Q: The target is a bacterial pentapeptide repeat-containing protein: MGLRKPKSIKHNGTSLADILEAHERFFSGKDGGVRADLTGADLSYADLSGANLSGTILRNANLEGTDLRKAKLPGADLSGANLRKADLRNTDMTEAMLPGADLTEAQASGVEFFRCDLSNVNFQRAHLRNVNLRLANVSGAKFSGADMGVAILRETDLTGADLSGVELSTALLPRGFTLPQAAKKSA

The starting binder is a nanobody, numbered sequentially along its chain: QVQLQESGGGLVQPGGSLRLSCAASGFTLSKSFMSWVRQAPGEGREWVSSILGLVGFTYYADSVKGRFTIARDNVKNTLYLLMDSLKSDDTAVYYCARQPRSSPEFDSWGQGTQVTVSS

Here is the predicted structure of the unmutated complex.
């Protein structure tokens, strides 16, 4: 089964292709431009690789299994979004908001999470190798079962995160960090 | 209360430069999608430029790209538009405007500042 193309996806009676066209027109100052509002949209298994989704509103959207590789989502609002099993490899999410989002089993290697709000995110069993989590808010986030090899955690306050069972020996940890919970290091 | 106050407009010759300022109060500029929008006499509003986030992702209309620079001072909570190589077509009232991250609607506007480009 192939991925759903933007032309074949509808949200509130409008095709995703048209919504994204209006989004691009907004950022180039053309008539009919408007930032994409995809609140609650069903984008599951969509092909959005390389898409410009900067500042897009994706609150409570269903992005399960969506291909977002190399997409640009700086400043996007993904609050409460379902990103289970999404392919997010090399996505730029700088300063995006994802409070309460579900990234269970997401393929998120190389994601730029710099300054994201990731509070209460479910990252269980996610593939998070080489992610940049500097200055992200991870309070309440759940990382159990995640692969965090070589994750960048400099300047990240980890005290409110559930790191139980996460191997952190190759991660770039905050200066002076002491694990206050059951998370364990291999040494 | 959210307030936006523009300044720095004026009369300038073609090829000239101006810097517009927009002082913001009641919110933090870097947490909103901030824009400059202009309106020429008898015309609709035209989006000019936007800046998003603390790192400052910037966007420009094709008509001003390479000539205008949007900038921000987070300490002063002030938005700027640096306008170079001004043309008569740039004559307009310039507004700063805010969109919250969660809505495509502009929810706050300044009073505007007049820019007039003429010989």
């Amino acid at each position: 089964m192939g991925l759903r193309k933007p032309k074949s996806i509808k949200h509130n009676g409008t095709s995703l292709a048209d919504i994204l066209e209006a989004h691009e027109r907004f950022f180039s100052g053309k008539d009919g431009g408007v930032r994409a509002d995809l609140t609650g949209a069903d984008l599951s298994y969509a092909d959005l690789s390389g898409a410009n989704l900067s500042g897009t509103i994706l609150r409570n959207a269903n992005l399960e299994g969506t291909d977002l590789r190399k997409a640009k989502l700086p400043g996007a609002d993904l609050s409460g979004a379902n990103l289970r099993k999404a392919d997010l490899r090399n996505t730029d999410m700088t300063e995006a908001m994802l409070p309460g989002a579900d990234l269970t089993e997401a393929q998120a290697s190389g994601v730029e999470f710099f300054r994201c709000d990731l509070s209460n995110v479910n990252f269980q069993r996610a593939h998070l190798r080489n992610v940049n989590l500097r200055l992200a808010n991870v309070s309440g986030a759940k990382f159990s079962g995640a692969d965090m090899g070589v994750a960048i955690l400099r300047e990240t306050d980890l005290t409110g995160a559930d790191l139980s069972g996460v191997e952190l020996s190759t991660a770039l940890l905050p200066r002076g960090f002491t694990l206050p919970q059951a998370a364990k290091k291999s040494a | 209360q959210v307030q936006l106050q523009e300044s720095g407009g004026g009369l300038v010759q073609p090829g000239g430069s101006l810097r517009l300022s927009c002082a913001a109060s009641g919110f933090t500029l870097s947490k909103s999608f901030m824009s400059w929008v202009r309106q020429a006499p008898g015309e609709g509003r035209e989006w000019v430029s936007s800046i998003l986030g603390l790192v400052g992702f910037t966007y420009y209309a094709d008509s001003v790209k390479g000539r205008f620079t949007i900038a921000r001072d987070n300490v002063k909570n002030t938005l700027y538009l640096l306008m170079d190589s001004l043309k008569s077509d740039d004559t307009a009232v310039y507004y700063c405007a805010r969109q919250p991250r969660s809505s495509p609607e502009f929810d706050s506007w300044g009073q505007g500042t007049q820019v007039t480009v003429s010989s």

A: All structures and outcomes here are computed predictions, and real binding may differ.

Q: In the binder's CDR1, F33 rests against the target's F26, F27 and R35. What does F33I do?

A: It is predicted to diminish binding. Isoleucine keeps only R35, probably because its shorter side chain, branched near the backbone, cannot reach the two rings.

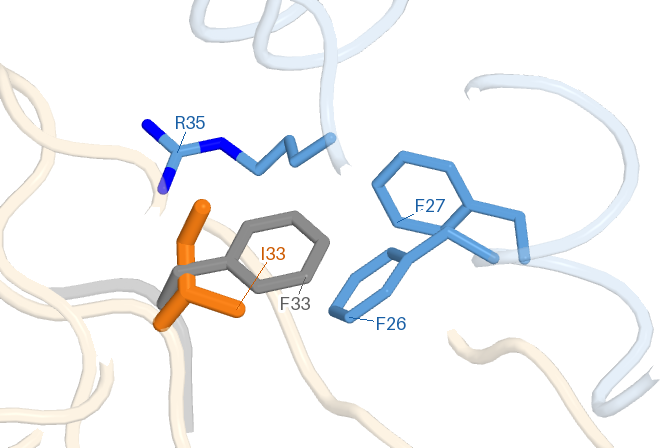
F33I near target F26, F27 and R35, with the old side chain gray, the new one orange and target residues blue. The close-ups each come from a single predicted structure, whose polar contacts are dashed; the text follows the consensus of the predictions, so the two can differ.

Q: Binder Y59 touches target F27, and binder S103 has a backbone hydrogen bond to target R35. What about F33Y, Y59R and S103R together?

A: That is a large predicted loss. The mutant cannot be placed reliably on the target, so no single replacement can be blamed.

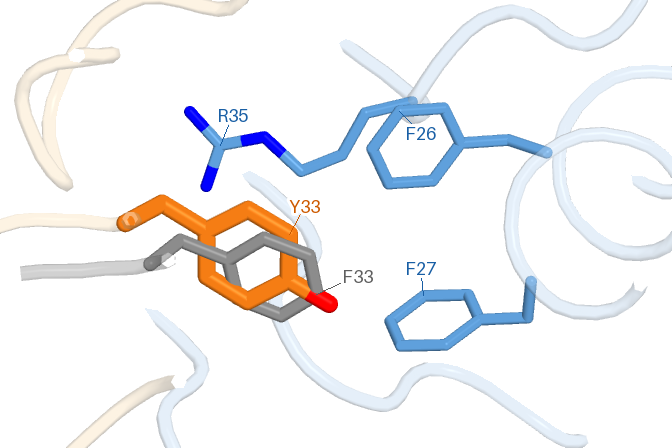
F33Y with target F26, F27 and R35.

Q: G53, in CDR2, only grazes target E95. How does G53S fare?

A: Predicted binding is about the same, so the starting design remains the baseline. Serine lies against E95 and hydrogen-bonds to it, but binder F106 loses target F26, which may offset the new bond.

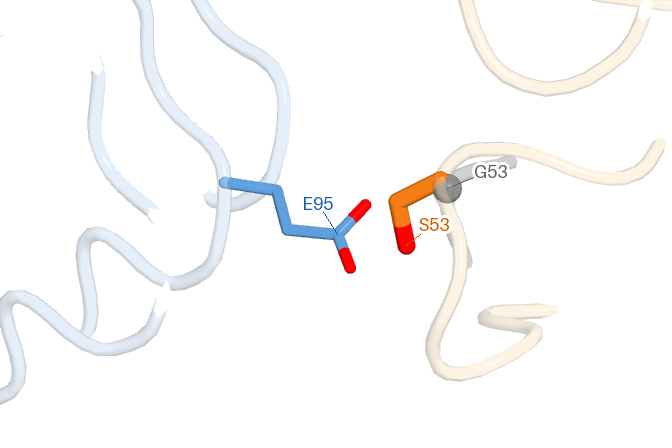
G53S beside target E95.

Q: And Y59F, at the CDR2 ring touching target F27?

A: It makes little difference in silico and is not kept. Phenylalanine holds F27 and adds target S54, while binder F33 loses target F26. The tyrosine hydroxyl appears dispensable.

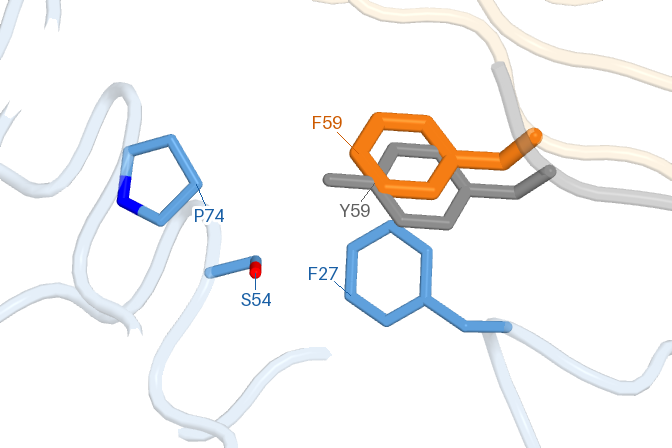
Y59F with target F27, S54 and P74.

Q: What does Y59W do at that same contact with F27?

A: It is predicted to boost binding and becomes the baseline. Tryptophan still meets F27, while binder F33 trades target F26 for G55. A broader ring may cover F27 better, though the contacts alone do not explain the gain.

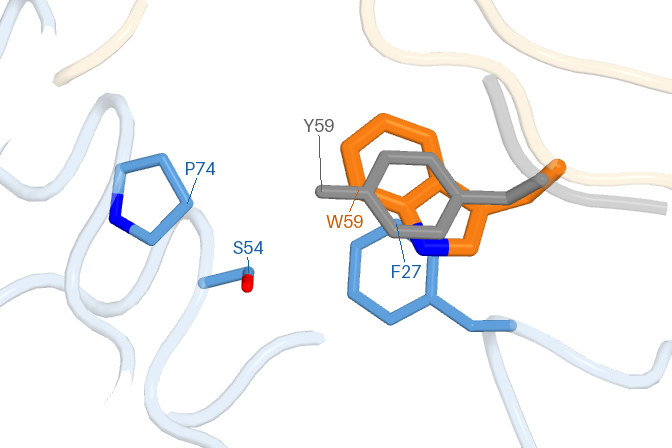
Y59W with target F27, S54 and P74.

Q: L52, in CDR2, lies against target G75. What happens with L52T?

A: The mutant is a much poorer predicted binder. Threonine makes no lasting target contact, although binder F57 picks up target E95. Glycine leaves the target backbone exposed, and leucine's length is probably needed to cover it.

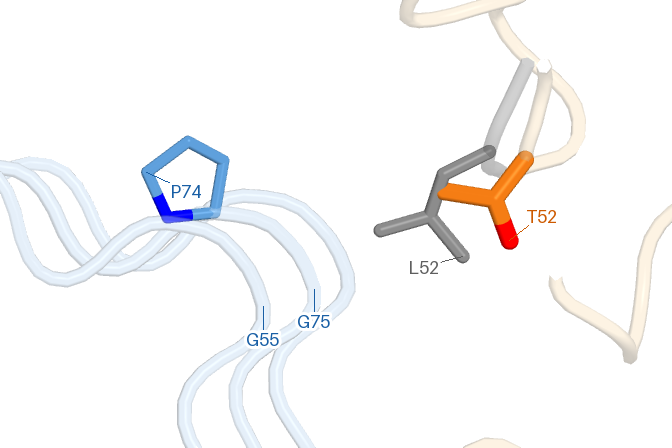
L52T with target G55, P74 and G75.

Q: With W59 in place, binder G53 still just brushes target E95. What does G53S do here?

A: It is expected to reduce affinity. Serine again touches and hydrogen-bonds to E95. Binder W59 gains target S54, while binder F33 loses target G55, shifts that do not clearly account for the loss.

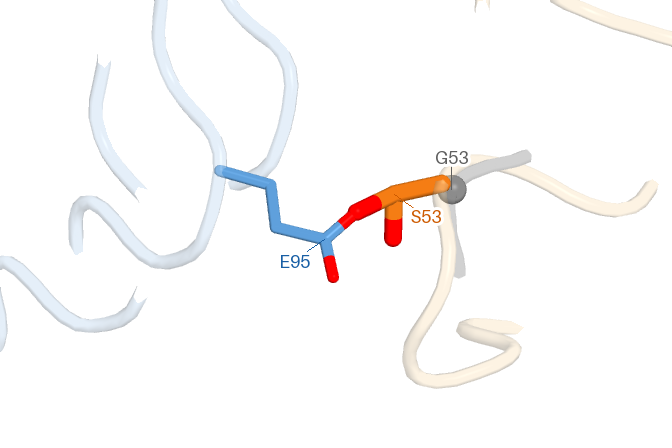
G53S next to target E95.

Q: In CDR3, R101 has a backbone hydrogen bond to target R35, bonds to the backbones of target G75 and E95, and leans on G75 and M97. How about R101Y?

A: It underperforms badly in silico. Tyrosine retains R35 and M97 but loses G75 and E95. Its single hydroxyl probably cannot replace arginine's several donors, which suit backbone carbonyls.

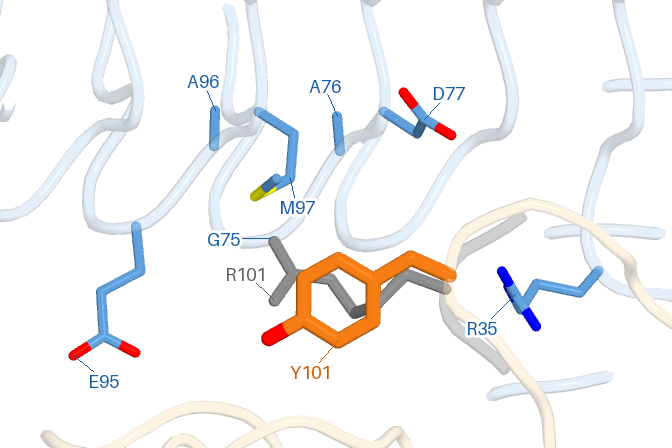
R101Y among target residues including R35, G75, E95 and M97.

Q: And R101S, replacing the same arginine?

A: This is also a large predicted loss. Only the contact with target M97 survives. Since neither a bulky nor a small polar residue substitutes, arginine's reach, donors and charge probably matter together.

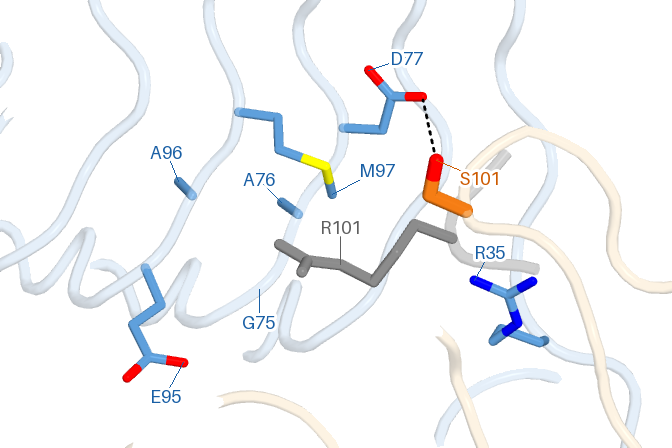
R101S among target residues including R35, G75, E95 and M97.

Q: Binder F33 now touches target F27, R35 and G55, binder L54 has a backbone hydrogen bond to target E95, and CDR3's F106 meets target F26. What about F33L, L54D and F106Y?

A: Together they are expected to enhance affinity, and all three enter the baseline. L33 reaches F26, F27 and R35. D54 keeps the backbone bond and forms a salt bridge with target R115, despite sitting near the like-charged E95. Y106 hardly meets F26, and binder F57 gains E95. The salt bridge or leucine's fit could be responsible, but neither is isolated.

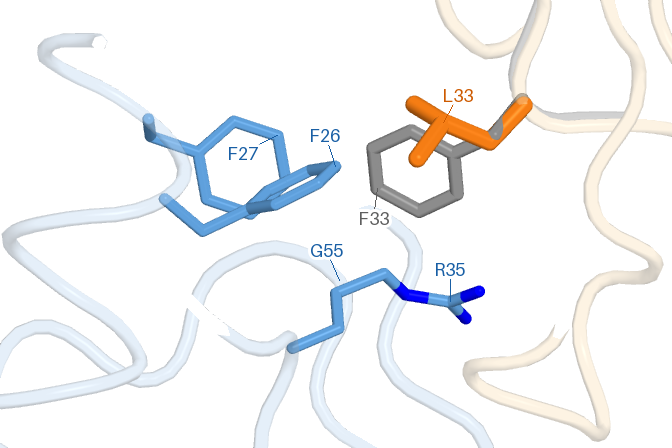
F33L with target F26, F27, R35 and G55.

Q: With binder L33 against target F26, F27 and R35, what does L33V do?

A: It is predicted to diminish binding sharply. Valine keeps only R35, and among other shifts, binder W47 and D62 lose target S28. As with isoleucine, a beta-branched residue seems unable to reach the aromatic pair.

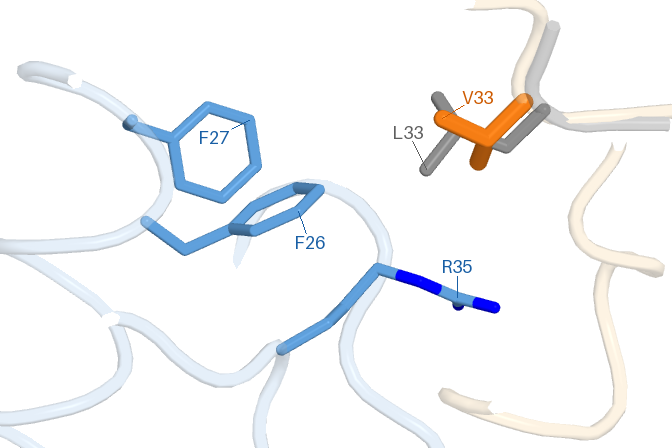
L33V with target F26, F27 and R35.

Q: Binder V55 touches target E95 and has a backbone bond to it. In CDR3, S103 bonds to target R35, and P104 sits on target R35, D37 and I57. How do V55K, S103V and P104Q fare together?

A: They give a far poorer predicted binder, with no dependable placement on the target. Losing proline may loosen CDR3, but the three effects cannot be separated.

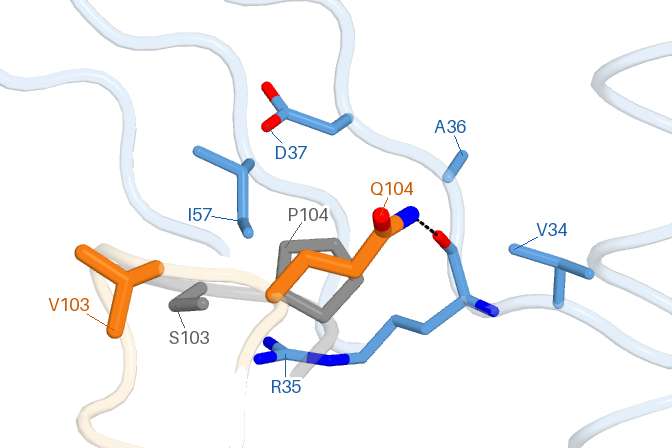
P104Q and S103V with target V34, R35, A36, D37 and I57.

Q: What about G53T, where the binder's glycine skims target E95?

A: Predicted binding is essentially unchanged, and the baseline stays. Threonine touches target P74 and E95 without a hydrogen bond. Its CDR2 neighbors gain contacts, but binder L33 and W47 lose target F27, so one patch may benefit at another's expense.

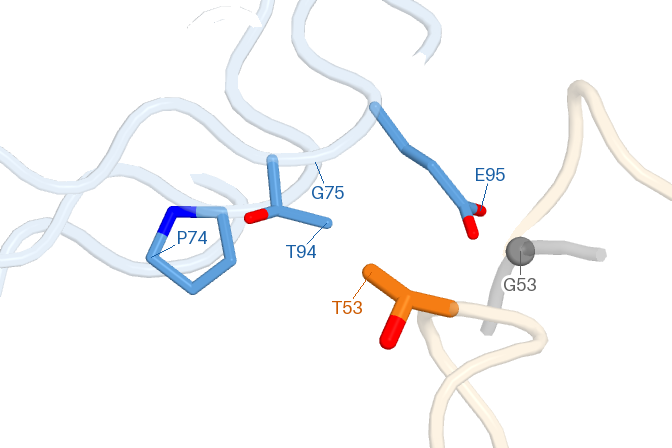
G53T with target P74, G75, T94 and E95.

Q: And G53S on this baseline, starting from the same faint contact with E95?

A: Here it is a predicted gain and is carried forward. Serine hydrogen-bonds to E95, while binder D54 and V55 give up their backbone bonds to it. Binder L52 and W59 gain target S54, and V55 gains target F114. Serine may offer a better way to hold E95 once the acidic D54 is nearby.

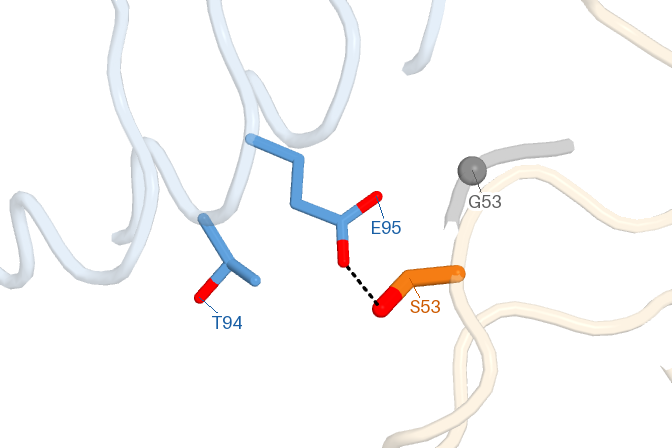
G53S with target T94 and E95.

Q: Binder L33 touches target F26, F27 and R35, binder S53 bonds to target E95, and binder W59 meets target F27 and S54. What if L33F, S53G and W59Y restore the originals?

A: That is expected to reduce affinity greatly. F33 swaps F26 for target G55, G53 scarcely reaches E95, and Y59 keeps only F27. The backbone bonds from binder D54 and V55 return, but framework R72 loses its salt bridge to E95. The retained D54 and Y106 seem insufficient by themselves.

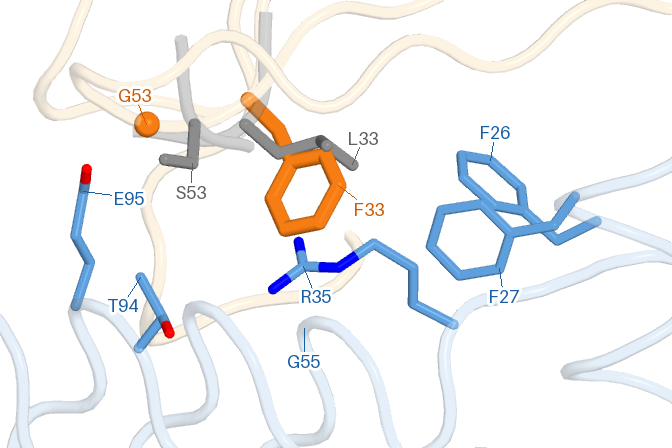
L33F and S53G with target F26, F27, R35, G55, T94 and E95.

Q: Binder D54 pairs with target R115, binder W59 touches target F27 and S54, and binder Y106 grazes target F26. What about reverting these through D54L, W59Y and Y106F?

A: The mutant strongly underperforms in silico. L54 touches R115 without a charge pair, Y59 loses S54, and F106 regains F26. Backbone bonds to target E95 return, but its salt bridge with binder R72 goes. The lost charge pairs may matter, as may W59Y, which both reversion mutants share.

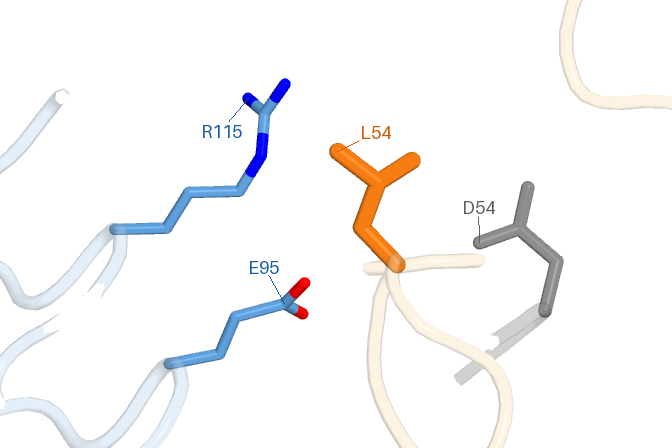
D54L with target E95 and R115, the old binder overlaid on the new pose.

Q: How does W59I alone do, given tryptophan's contacts with target F27 and S54?

A: The predicted loss is large. Isoleucine keeps only F27, and framework W47 loses target F27 and S28, although binder F57 picks up F27 and S54. Taken with tyrosine and phenylalanine, this suggests the site favors a flat ring, preferably a broad one.

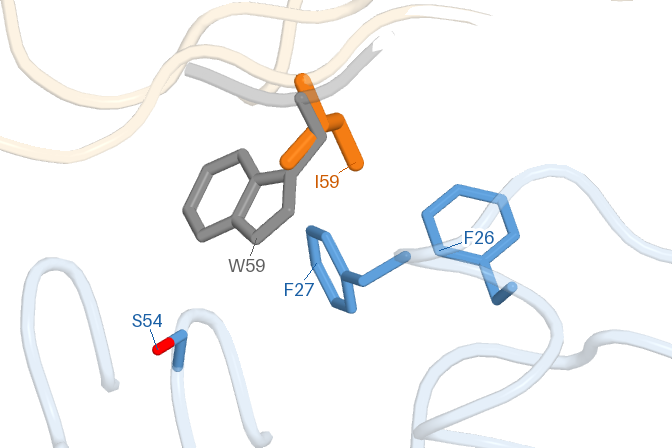
W59I with target F26, F27 and S54.

Q: F57, in CDR2, lies on target P74 and T94. What does F57L do?

A: It makes a poorer predicted binder. Leucine keeps P74 but not T94. Binder L52 and W59 lose target S54, while binder S102 gains target R59. The ring probably spans this surface better.

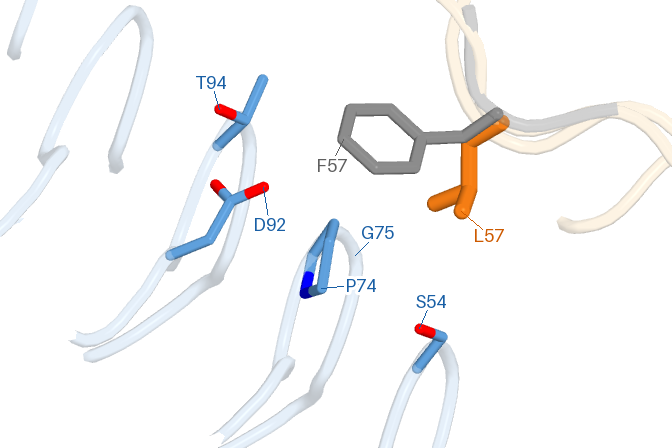
F57L with target S54, P74, G75, D92 and T94.

Q: Which design comes out best overall?

A: The one carrying F33L, G53S, L54D, Y59W and F106Y, a far better predicted binder than the start, with a confidently modelled interface: QVQLQESGGGLVQPGGSLRLSCAASGFTLSKSLMSWVRQAPGEGREWVSSILSDVGFTWYADSVKGRFTIARDNVKNTLYLLMDSLKSDDTAVYYCARQPRSSPEYDSWGQGTQVTVSS

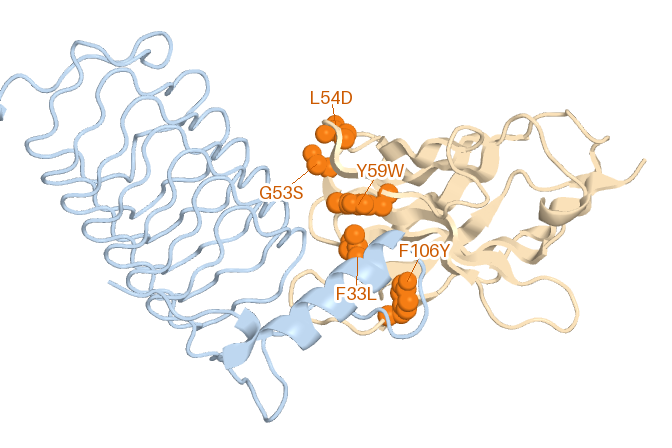
The whole final complex, with the target pale blue, the binder pale orange and side chains that differ from the start as orange spheres.

Q: What does this target want from a binder?

A: The predictions favor hydrophobic cover for target F26 and F27, with leucine or phenylalanine at binder position 33 and tryptophan at 59, supported by framework W47. Over target P74, G75 and T94, they favor leucine at binder position 52 and an aromatic ring at 57.

Around target E95 and R115, they favor a polar network. Binder R101 bonds to the target backbone and, like R72, pairs with E95 in the best design. Binder D54 pairs with R115, and S53 bonds to E95, though serine helps only once L33, D54 and Y106 are present. In CDR3, P100, R101 and S103 hold target R35 through backbone bonds, with P104 resting alongside.

The changes to avoid, on these predictions, are beta-branched residues at binder positions 33, 52 and 59, loss of the ring at 57, and replacement of R101.